Nanobody design against a Lacticaseibacillus dithiol-disulfide isomerase

This site on the Lacticaseibacillus dithiol-disulfide isomerase poses a problem of mixed chemistry. Its mostly helical surface sets leucine, isoleucine and alanine among arginines, glutamates and a histidine, so a binder has to cover nonpolar patches without leaving buried charges unpaired. All structures and binding outcomes here are computed predictions, not measurements.

Target sequence: MLELFLFINPIGSRCREAELIVQRLSSELTQKISLRFVPLVNFKVIDQYMADAHLDSHNLALRNQLFDTAYQLAVDYKAAQFQGNQKARKLLIMEQAHMTIPVAPYDQETAYECLEAVGFDLDAFRDDRRREEMHHCLASDQAIAVEMGITKTPAVVIMNSASAGDGLRLGNLKSYERFKSVVQKIITQPEIQPSKDLFHVLQ

Starting nanobody: DVQLQESGGGLVQAGGSLRLSCAASGSDYPILVMGWWRQAPGKEREFVARIMPSGAARLADSVKGRFTISIDSAENTLALQMNRLKPEDTAVYYCFAVALSDYWGQGTQVTVSS

In silico complex, binder last:
């Protein structure tokens, strides 16, 4: 079984593109893969976003607003997972299209429009979002990133549960076709042992 | 990936109406939102309206009650009905769509004379 972890900044445009690429691959492959988005919301990730967008990280009001938008999107994603991981991924992608181009303050009305468009039970979502364990879910995601050595987003880790080792890390997801080729190679040749820099060489 | 073509701009007297259209084609990814931004001379682009494929719409406060946005999701064709036009509505109107990335049309000029 292949497990694919995508580590993301919820407000990052490169992260949203990576989400779409891996979601498309998951839907088009005949082999079932386990796809998991791992939202990372901390100020290191926000500072990276601000640097990439040529924004001044010393603007503390903006920095705090960006953090809050990213945090609220991550909470929505974690709450949405109670109604299914695929639906939760669709929600996050739709919310990002409406609230992060450009990044704006989180808007609950827009979030509920997205929930309706994807087909969520709104009352169940509201109850799940209020659960105290939401903070634990986000903290658990941070711990997974630390354990896997993730320092930048987006990042993809591909694990084969039949293989020994730490899995294969991809740092640069440039195209659907190249990503598809790599994943199909891993599926058909499971005895290949990944190296730390395998996909840097394959680019 | 997505190609956008606007039409329907032109010159109109204040109080008049125009209907803008935007056709979208060529996406390997779902179109998640379509809409309109505008740019008046010497100003930054400003949001006008957007619509989800579900039909859920949002308009800028400055155009609420005067403009209506609609989409034919089967044909990926977006329309903006602009009524009771004012000279302040004079701008280049850009269609936009979000799929893999954000995509923009070339723009269509709307000029409202007093």
């Amino acid at each position: 079984m292949l497990e694919l972890f995508l580590f993301i900044n919820p407000i990052g445009s490169r992260c949203r593109e990576a989400e779409l690429i891996v979601q498309r691959l998951s839907s088009e492959l005949t082999q079932k893969i386990s796809l998991r988005f791992v939202p990372l919301v901390n100020f290191k990730v926000i500072d990276q976003y601000m640097a990439d967008a040529h924004l001044d990280s010393h603007n503390l009001a903006l920095r705090n607003q960006l953090f809050d938008t990213a945090y609220q999107l991550a909470v929505d994603y974690k709450a949405a997972q109670f109604q299914g991981n695929q639906k939760a991924r669709k929600l996050l992608i739709m919310e990002q299209a409406h609230m992060t181009i450009p990044v704006a303050p989180y808007d609950q009305e827009t979030a509920y429009e997205c929930l309706e468009a994807v087909g969520f039970d709104l009352d169940a979502f509201r109850d799940d979002r209020r659960r105290e364990e939401m903070h634990h879910c986000l903290a658990s995601d941070q711990a997974i990133a630390v354990e896997m050595g993730i320092t930048k987003t987006p990042a993809v880790v591909i694990m084969n549960s039949a293989s020994a080792g730490d899995g294969l890390r991809l740092g640069n997801l440039k195209s659907y076709e190249r990503f598809k080729s790599v994943v199909q190679k891993i599926i058909t040749q499971p005895e290949i042992q990944p190296s730390k820099d395998l996909f840097h060489v394959l680019q | 990936d997505v190609q956008l073509q606007e039409s329907g701009g032109g010159l109109v007297q204040a109080g008049g109406s125009l209907r803008l259209s935007c056709a979208a084609s060529g996406s390997d990814y779902p179109i998640l939102v379509m809409g309109w931004w505008r740019q008046a001379p010497g100003k930054e682009r400003e949001f006008v309206a957007r619509i989800m494929p579900s039909g859920a719409a949002r308009l800028a406060d400055s155009v609420k009650g005067r403009f209506t946005i609609s989409i034919d999701s089967a044909e990926n064709t977006l329309a903006l009905q602009m009524n009771r036009l004012k000279p302040e509505d004079t701008a280049v109107y850009y269609c936009f769509a979000v799929a893999l990335s954000d995509y923009w049309g070339q723009g269509t000029q709307v000029t409202v004379s007093s």

Numbering runs sequentially along each chain and follows no antibody scheme. Each trial mutates the current lead, the best binder so far.

1. S54G, in CDR2, leaves predicted engagement of the target about unchanged. Binder S54 rests against target A117, whereas glycine makes no lasting contact, which suggests that this small contact contributes little. The starting design remains the current lead.

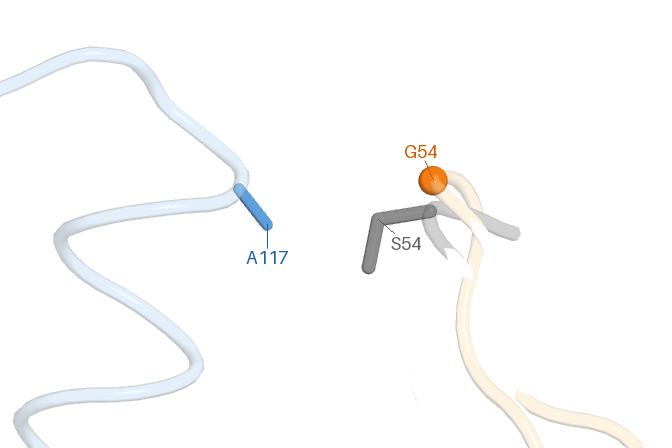
S54G beside target A117, with the old side chain in gray, the new in orange and target residues in blue. Each close-up shows one of several predicted models, with close polar atoms joined by dashes; a bond that most other predictions lack is treated as absent in the text.

2. V98I with L100Y, both in CDR3, is a large predicted regression from the current lead. Binder V98 packs against target A97 and I101, while binder L100 lies on target E17 and L20 and hydrogen-bonds through its backbone to R16. The variant cannot be placed reliably, so crowding by the larger side chains is only a guess. Neither is kept.

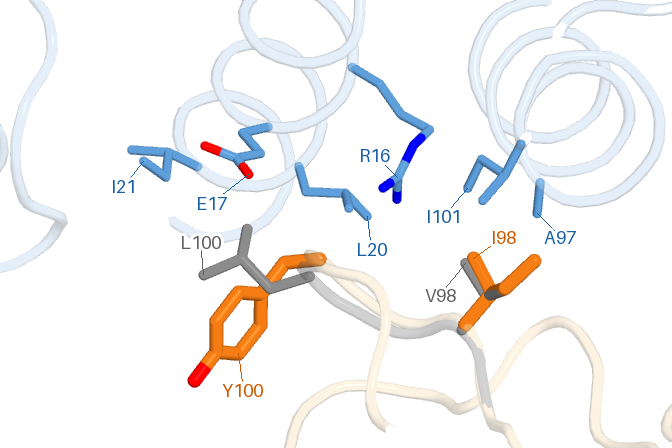
V98I and L100Y overlaid on the earlier pose, near target E17, L20, A97 and I101.

3. Upon L32E in CDR1 and R58K in CDR2, the complex is predicted to form more readily. Binder E32 keeps leucine's contact with target A97, which binder V33 now also reaches. Binder K58 retains arginine's salt bridge to target D107 but loses the bridge to E109 and the hydrogen bond to T110. These contacts do not readily explain the gain. Both mutations are carried forward.

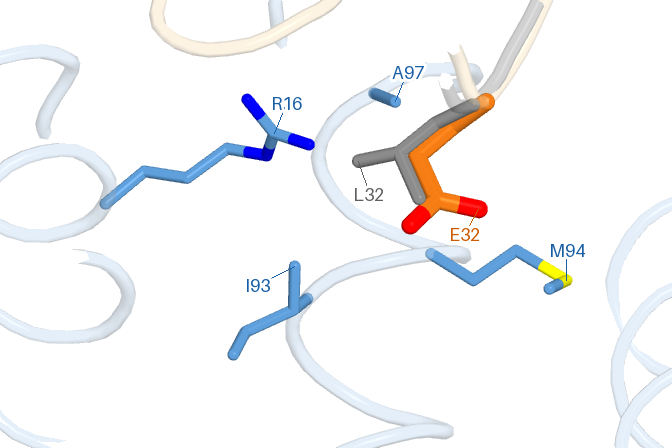
L32E with target R16, I93, M94 and A97.

4. With Y29S in CDR1 and L100V in CDR3, the binder's predicted hold is far weaker. Binder Y29 covers target L20 and R24, and binder L100 also meets L20. Shrinking both may uncover this patch, though the variant has no dependable pose to check. The pair is dropped.

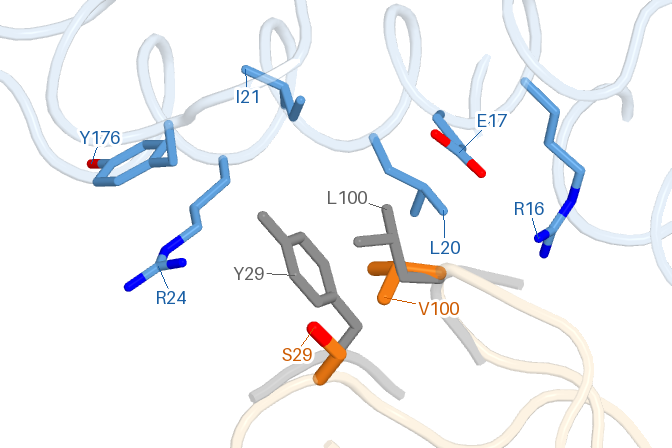
Y29S and L100V overlaid on the earlier pose, near target E17, L20 and R24.

5. With Y29F in CDR1 and M52L in CDR2, predicted engagement wanes sharply. The binder ring lying on target L20 and R24 loses its hydroxyl, and the flexible methionine against target H98 and E113 becomes a branched leucine. Both look conservative, yet no reliable pose emerges, and either could be responsible. The current lead stands.

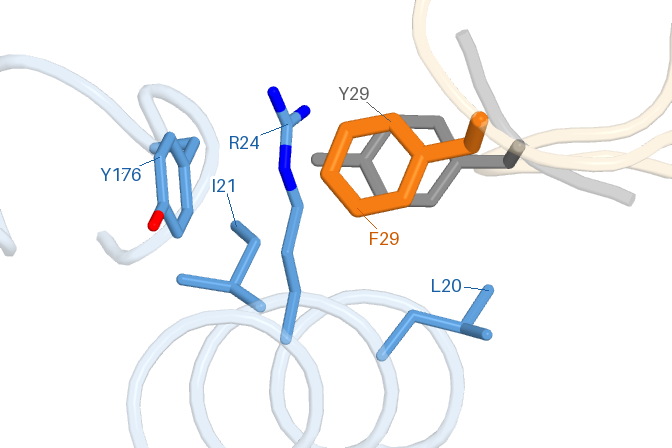
Y29F with target L20, I21, R24 and Y176.

6. R50Y in CDR2 with L100T in CDR3 is a large computed regression. Binder R50 lies against target H98, hydrogen-bonds to T110 and forms a salt bridge with E113. Tyrosine cannot supply that charge, and threonine offers target L20 less nonpolar surface than leucine. Either loss may matter, but the variant's placement is uncertain. Both are discarded.

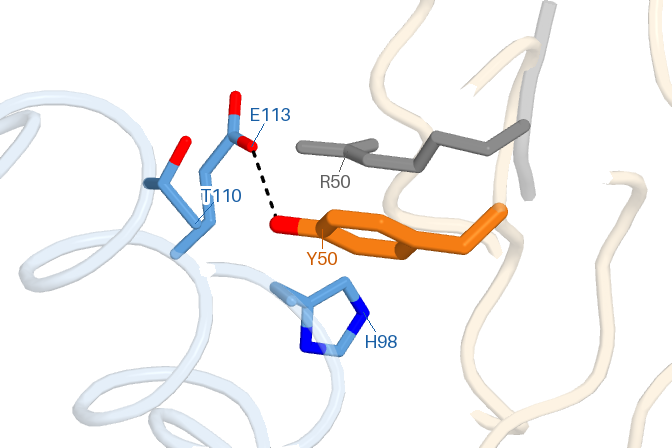
R50Y with target H98, T110 and E113.

7. Upon R50S alone, the complex is predicted to form less readily. Serine keeps none of arginine's contacts with target H98, T110 and E113. Binder A56 also leaves target E113, while binder M52 picks up target C114. Arginine's reach and positive charge apparently suit this acidic spot, and it stays.

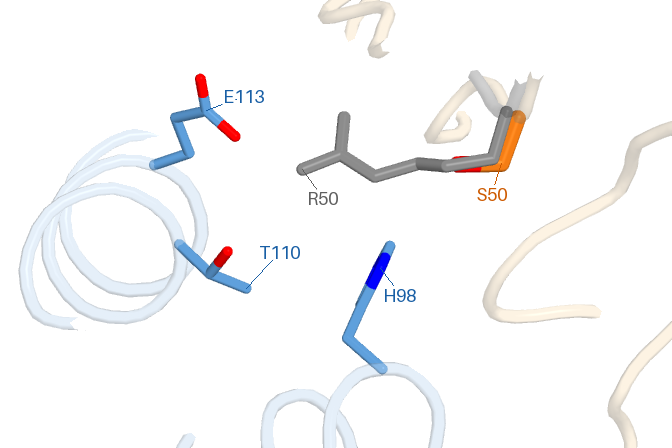
R50S with target H98, T110 and E113.

8. With Y29D in CDR1 and A56N in CDR2, the modelled hold is far weaker. Aspartate removes the ring covering target L20 and R24, and asparagine adds polar bulk where binder A56 meets target E113. Without a trustworthy pose or separate variants, the cause is unresolved. Neither is adopted.

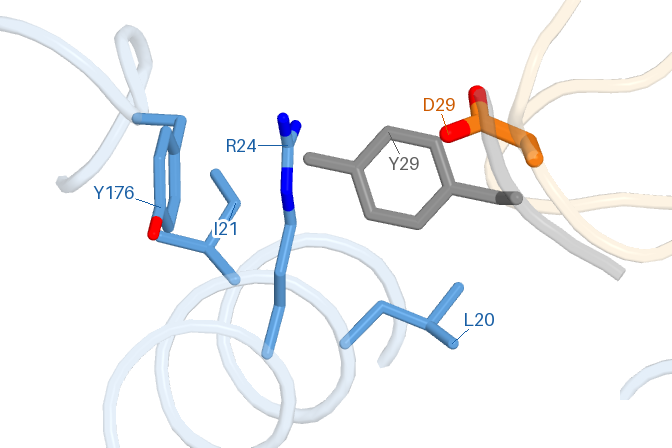
Y29D overlaid on the earlier pose, near target L20, I21, R24 and Y176.

9. With D102N, in CDR3, predicted engagement intensifies. Both side chains rest on target I101, although binder V98 loses its contact there. A neutral amide is plausibly cheaper than a carboxylate to strip of water beside an isoleucine. This variant becomes the current lead.

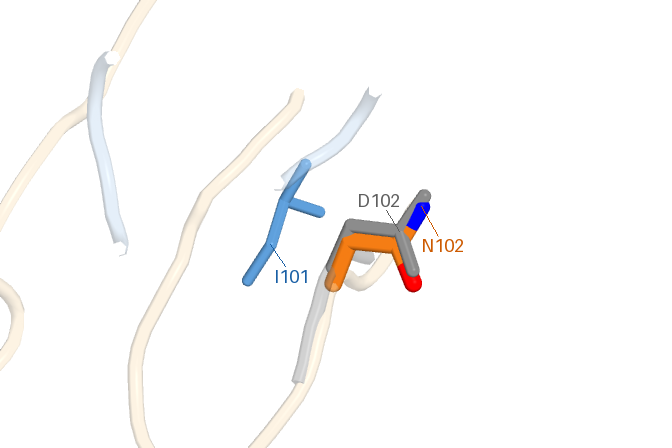
D102N beside target I101.

10. A99Y with S101R, both in CDR3, is a large predicted regression. Binder A99 hydrogen-bonds through its backbone to target R16, and binder S101 only grazes target E17. Arginine might in principle pair with that glutamate, but the variant finds no convincing pose, perhaps because the loop lacks room for the added bulk. The current lead is retained.

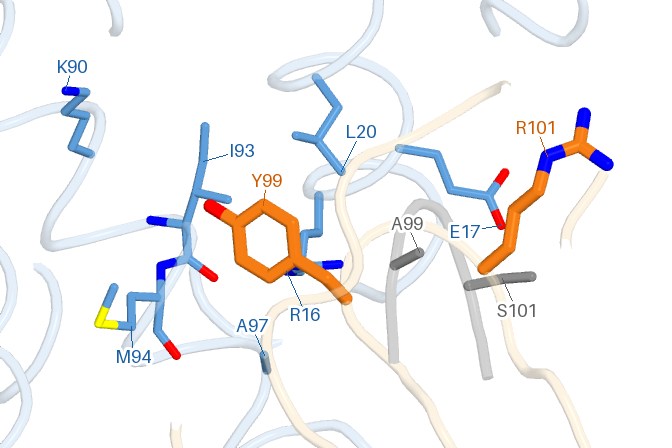
A99Y and S101R overlaid on the earlier pose, near target R16, E17, L20 and I93.

11. Upon D28E, in CDR1, the complex is expected to form about as readily. The longer side chain turns a glancing contact with target R24 into a salt bridge, while binder E32 loses a contact with target M94. The effects may cancel, or the bridge may add little in competition with water. The current lead does not change.

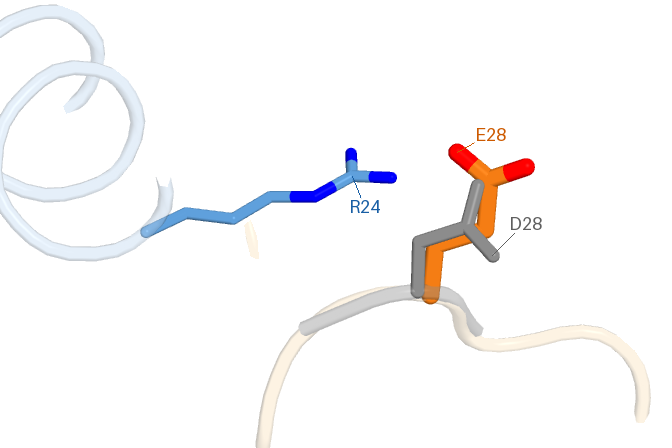
D28E beside target R24.

12. With M52L in CDR2 and L100V in CDR3, the predicted hold is far weaker. Binder M52 fits against target H98 and E113, and binder L100 against target E17 and L20. The replacements are still nonpolar but yield no reliable pose, suggesting that shape matters at one or both positions. Neither goes forward.

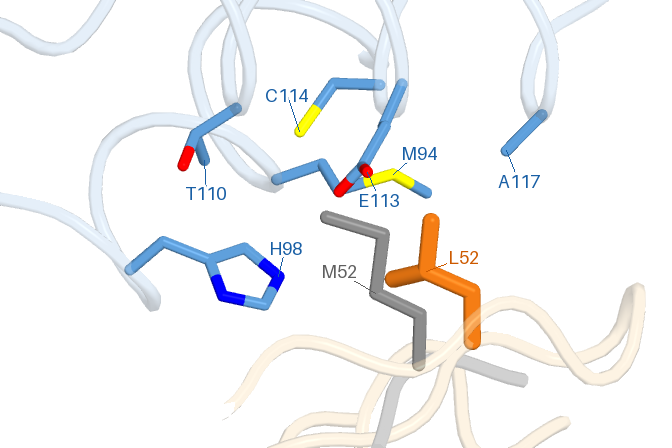
M52L with target M94, H98, E113 and C114.

13. With D28E and V33K, both in CDR1, predicted engagement intensifies. Binder E28 again bridges to target R24. Binder K33 keeps valine's contact with target H98 and adds hydrogen bonds to the backbone of target A97 and I101. Binder E32 trades packing against target A97 for a backbone hydrogen bond to H98, and binder V98 regains target I101. Since D28E alone makes no clear difference, the gain probably depends on lysine reaching the backbone carbonyls, perhaps with help from E28. Both enter the current lead.

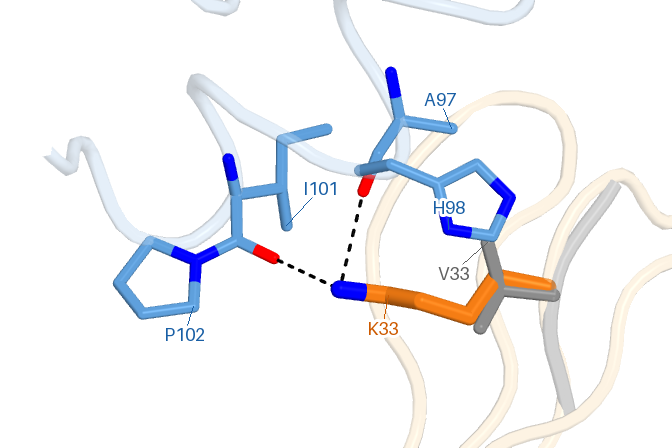
V33K with target A97, H98, I101 and P102.

14. K33T in CDR1 with R50T in CDR2 is a large modelled regression. Binder T33 still touches target H98 but loses the hydrogen bonds to the target backbone, and binder T50 gives up both target H98 and the E113 salt bridge. Binder E32 swaps its hydrogen bond back for contact with target A97, and binder M52 gains target C114. Threonine seems too short to replace these long cations, though each position's share is unknown. Both mutations are dropped.

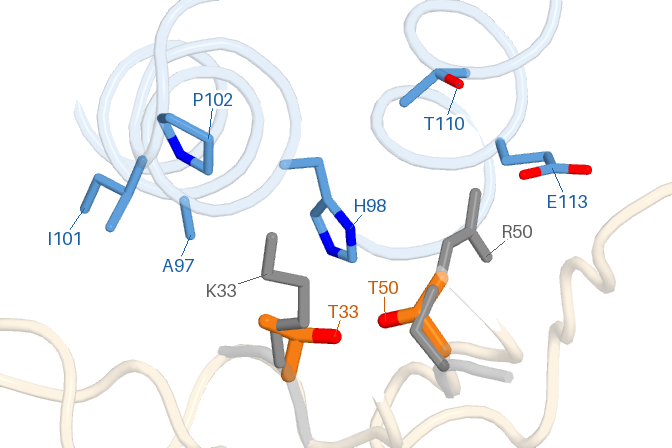
K33T and R50T with target A97, H98, I101 and E113.

15. Upon Y29I, in CDR1, the complex is predicted to form far less readily. Isoleucine keeps target L20 but loses tyrosine's packing and hydrogen bond with target R24. CDR2 also shifts: binder R50 loses target H98 and E113, binder M52 loses H98, and binder P53 settles against target M94, H98 and E113. The tyrosine may therefore help seat the whole nanobody, and it is retained.

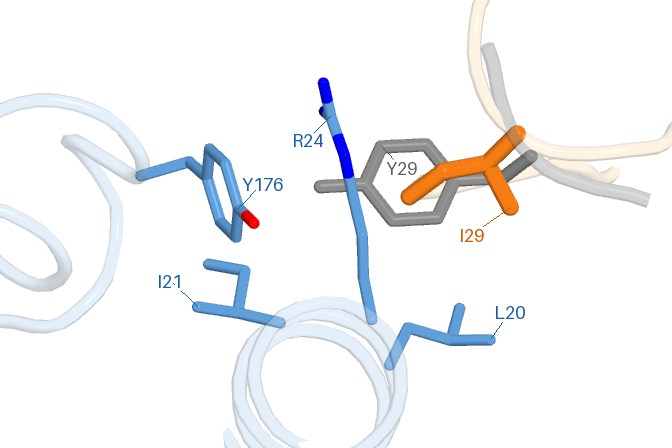
Y29I with target L20, I21, R24 and Y176.

The best design comes from trial 13 and carries D28E, L32E, V33K, R58K and D102N. It is predicted to bind far better than the starting nanobody, with a confidently modelled interface.

Final sequence: DVQLQESGGGLVQAGGSLRLSCAASGSEYPIEKMGWWRQAPGKEREFVARIMPSGAAKLADSVKGRFTISIDSAENTLALQMNRLKPEDTAVYYCFAVALSNYWGQGTQVTVSS

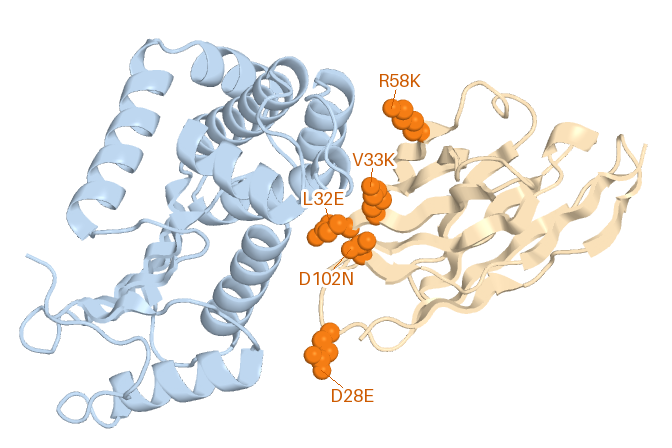
The final complex, with the target in pale blue, the binder in pale orange and side chains that differ from the start as orange spheres.

The predictions favor a binder that spans two patches. At the first, binder Y29 and L100 cover target L20, the tyrosine also packs and hydrogen-bonds with target R24, and the backbone of binder A99 meets target R16. At the second, around target H98, they favor long side chains: binder K33 to reach backbone carbonyls, R50 to pair with target E113, and M52 to pack alongside. Neutral asparagine is preferred to aspartate at binder position 102, next to target I101. Binder E32 and K58 are supported only as a pair, while S54G and D28E each make little difference alone.

The predictions disfavor exchanging binder Y29 for an aliphatic residue such as isoleucine, or shortening R50. Reshaping M52 or L100, shortening K33 and adding bulk to CDR3 also look risky, although that evidence comes only from paired mutations.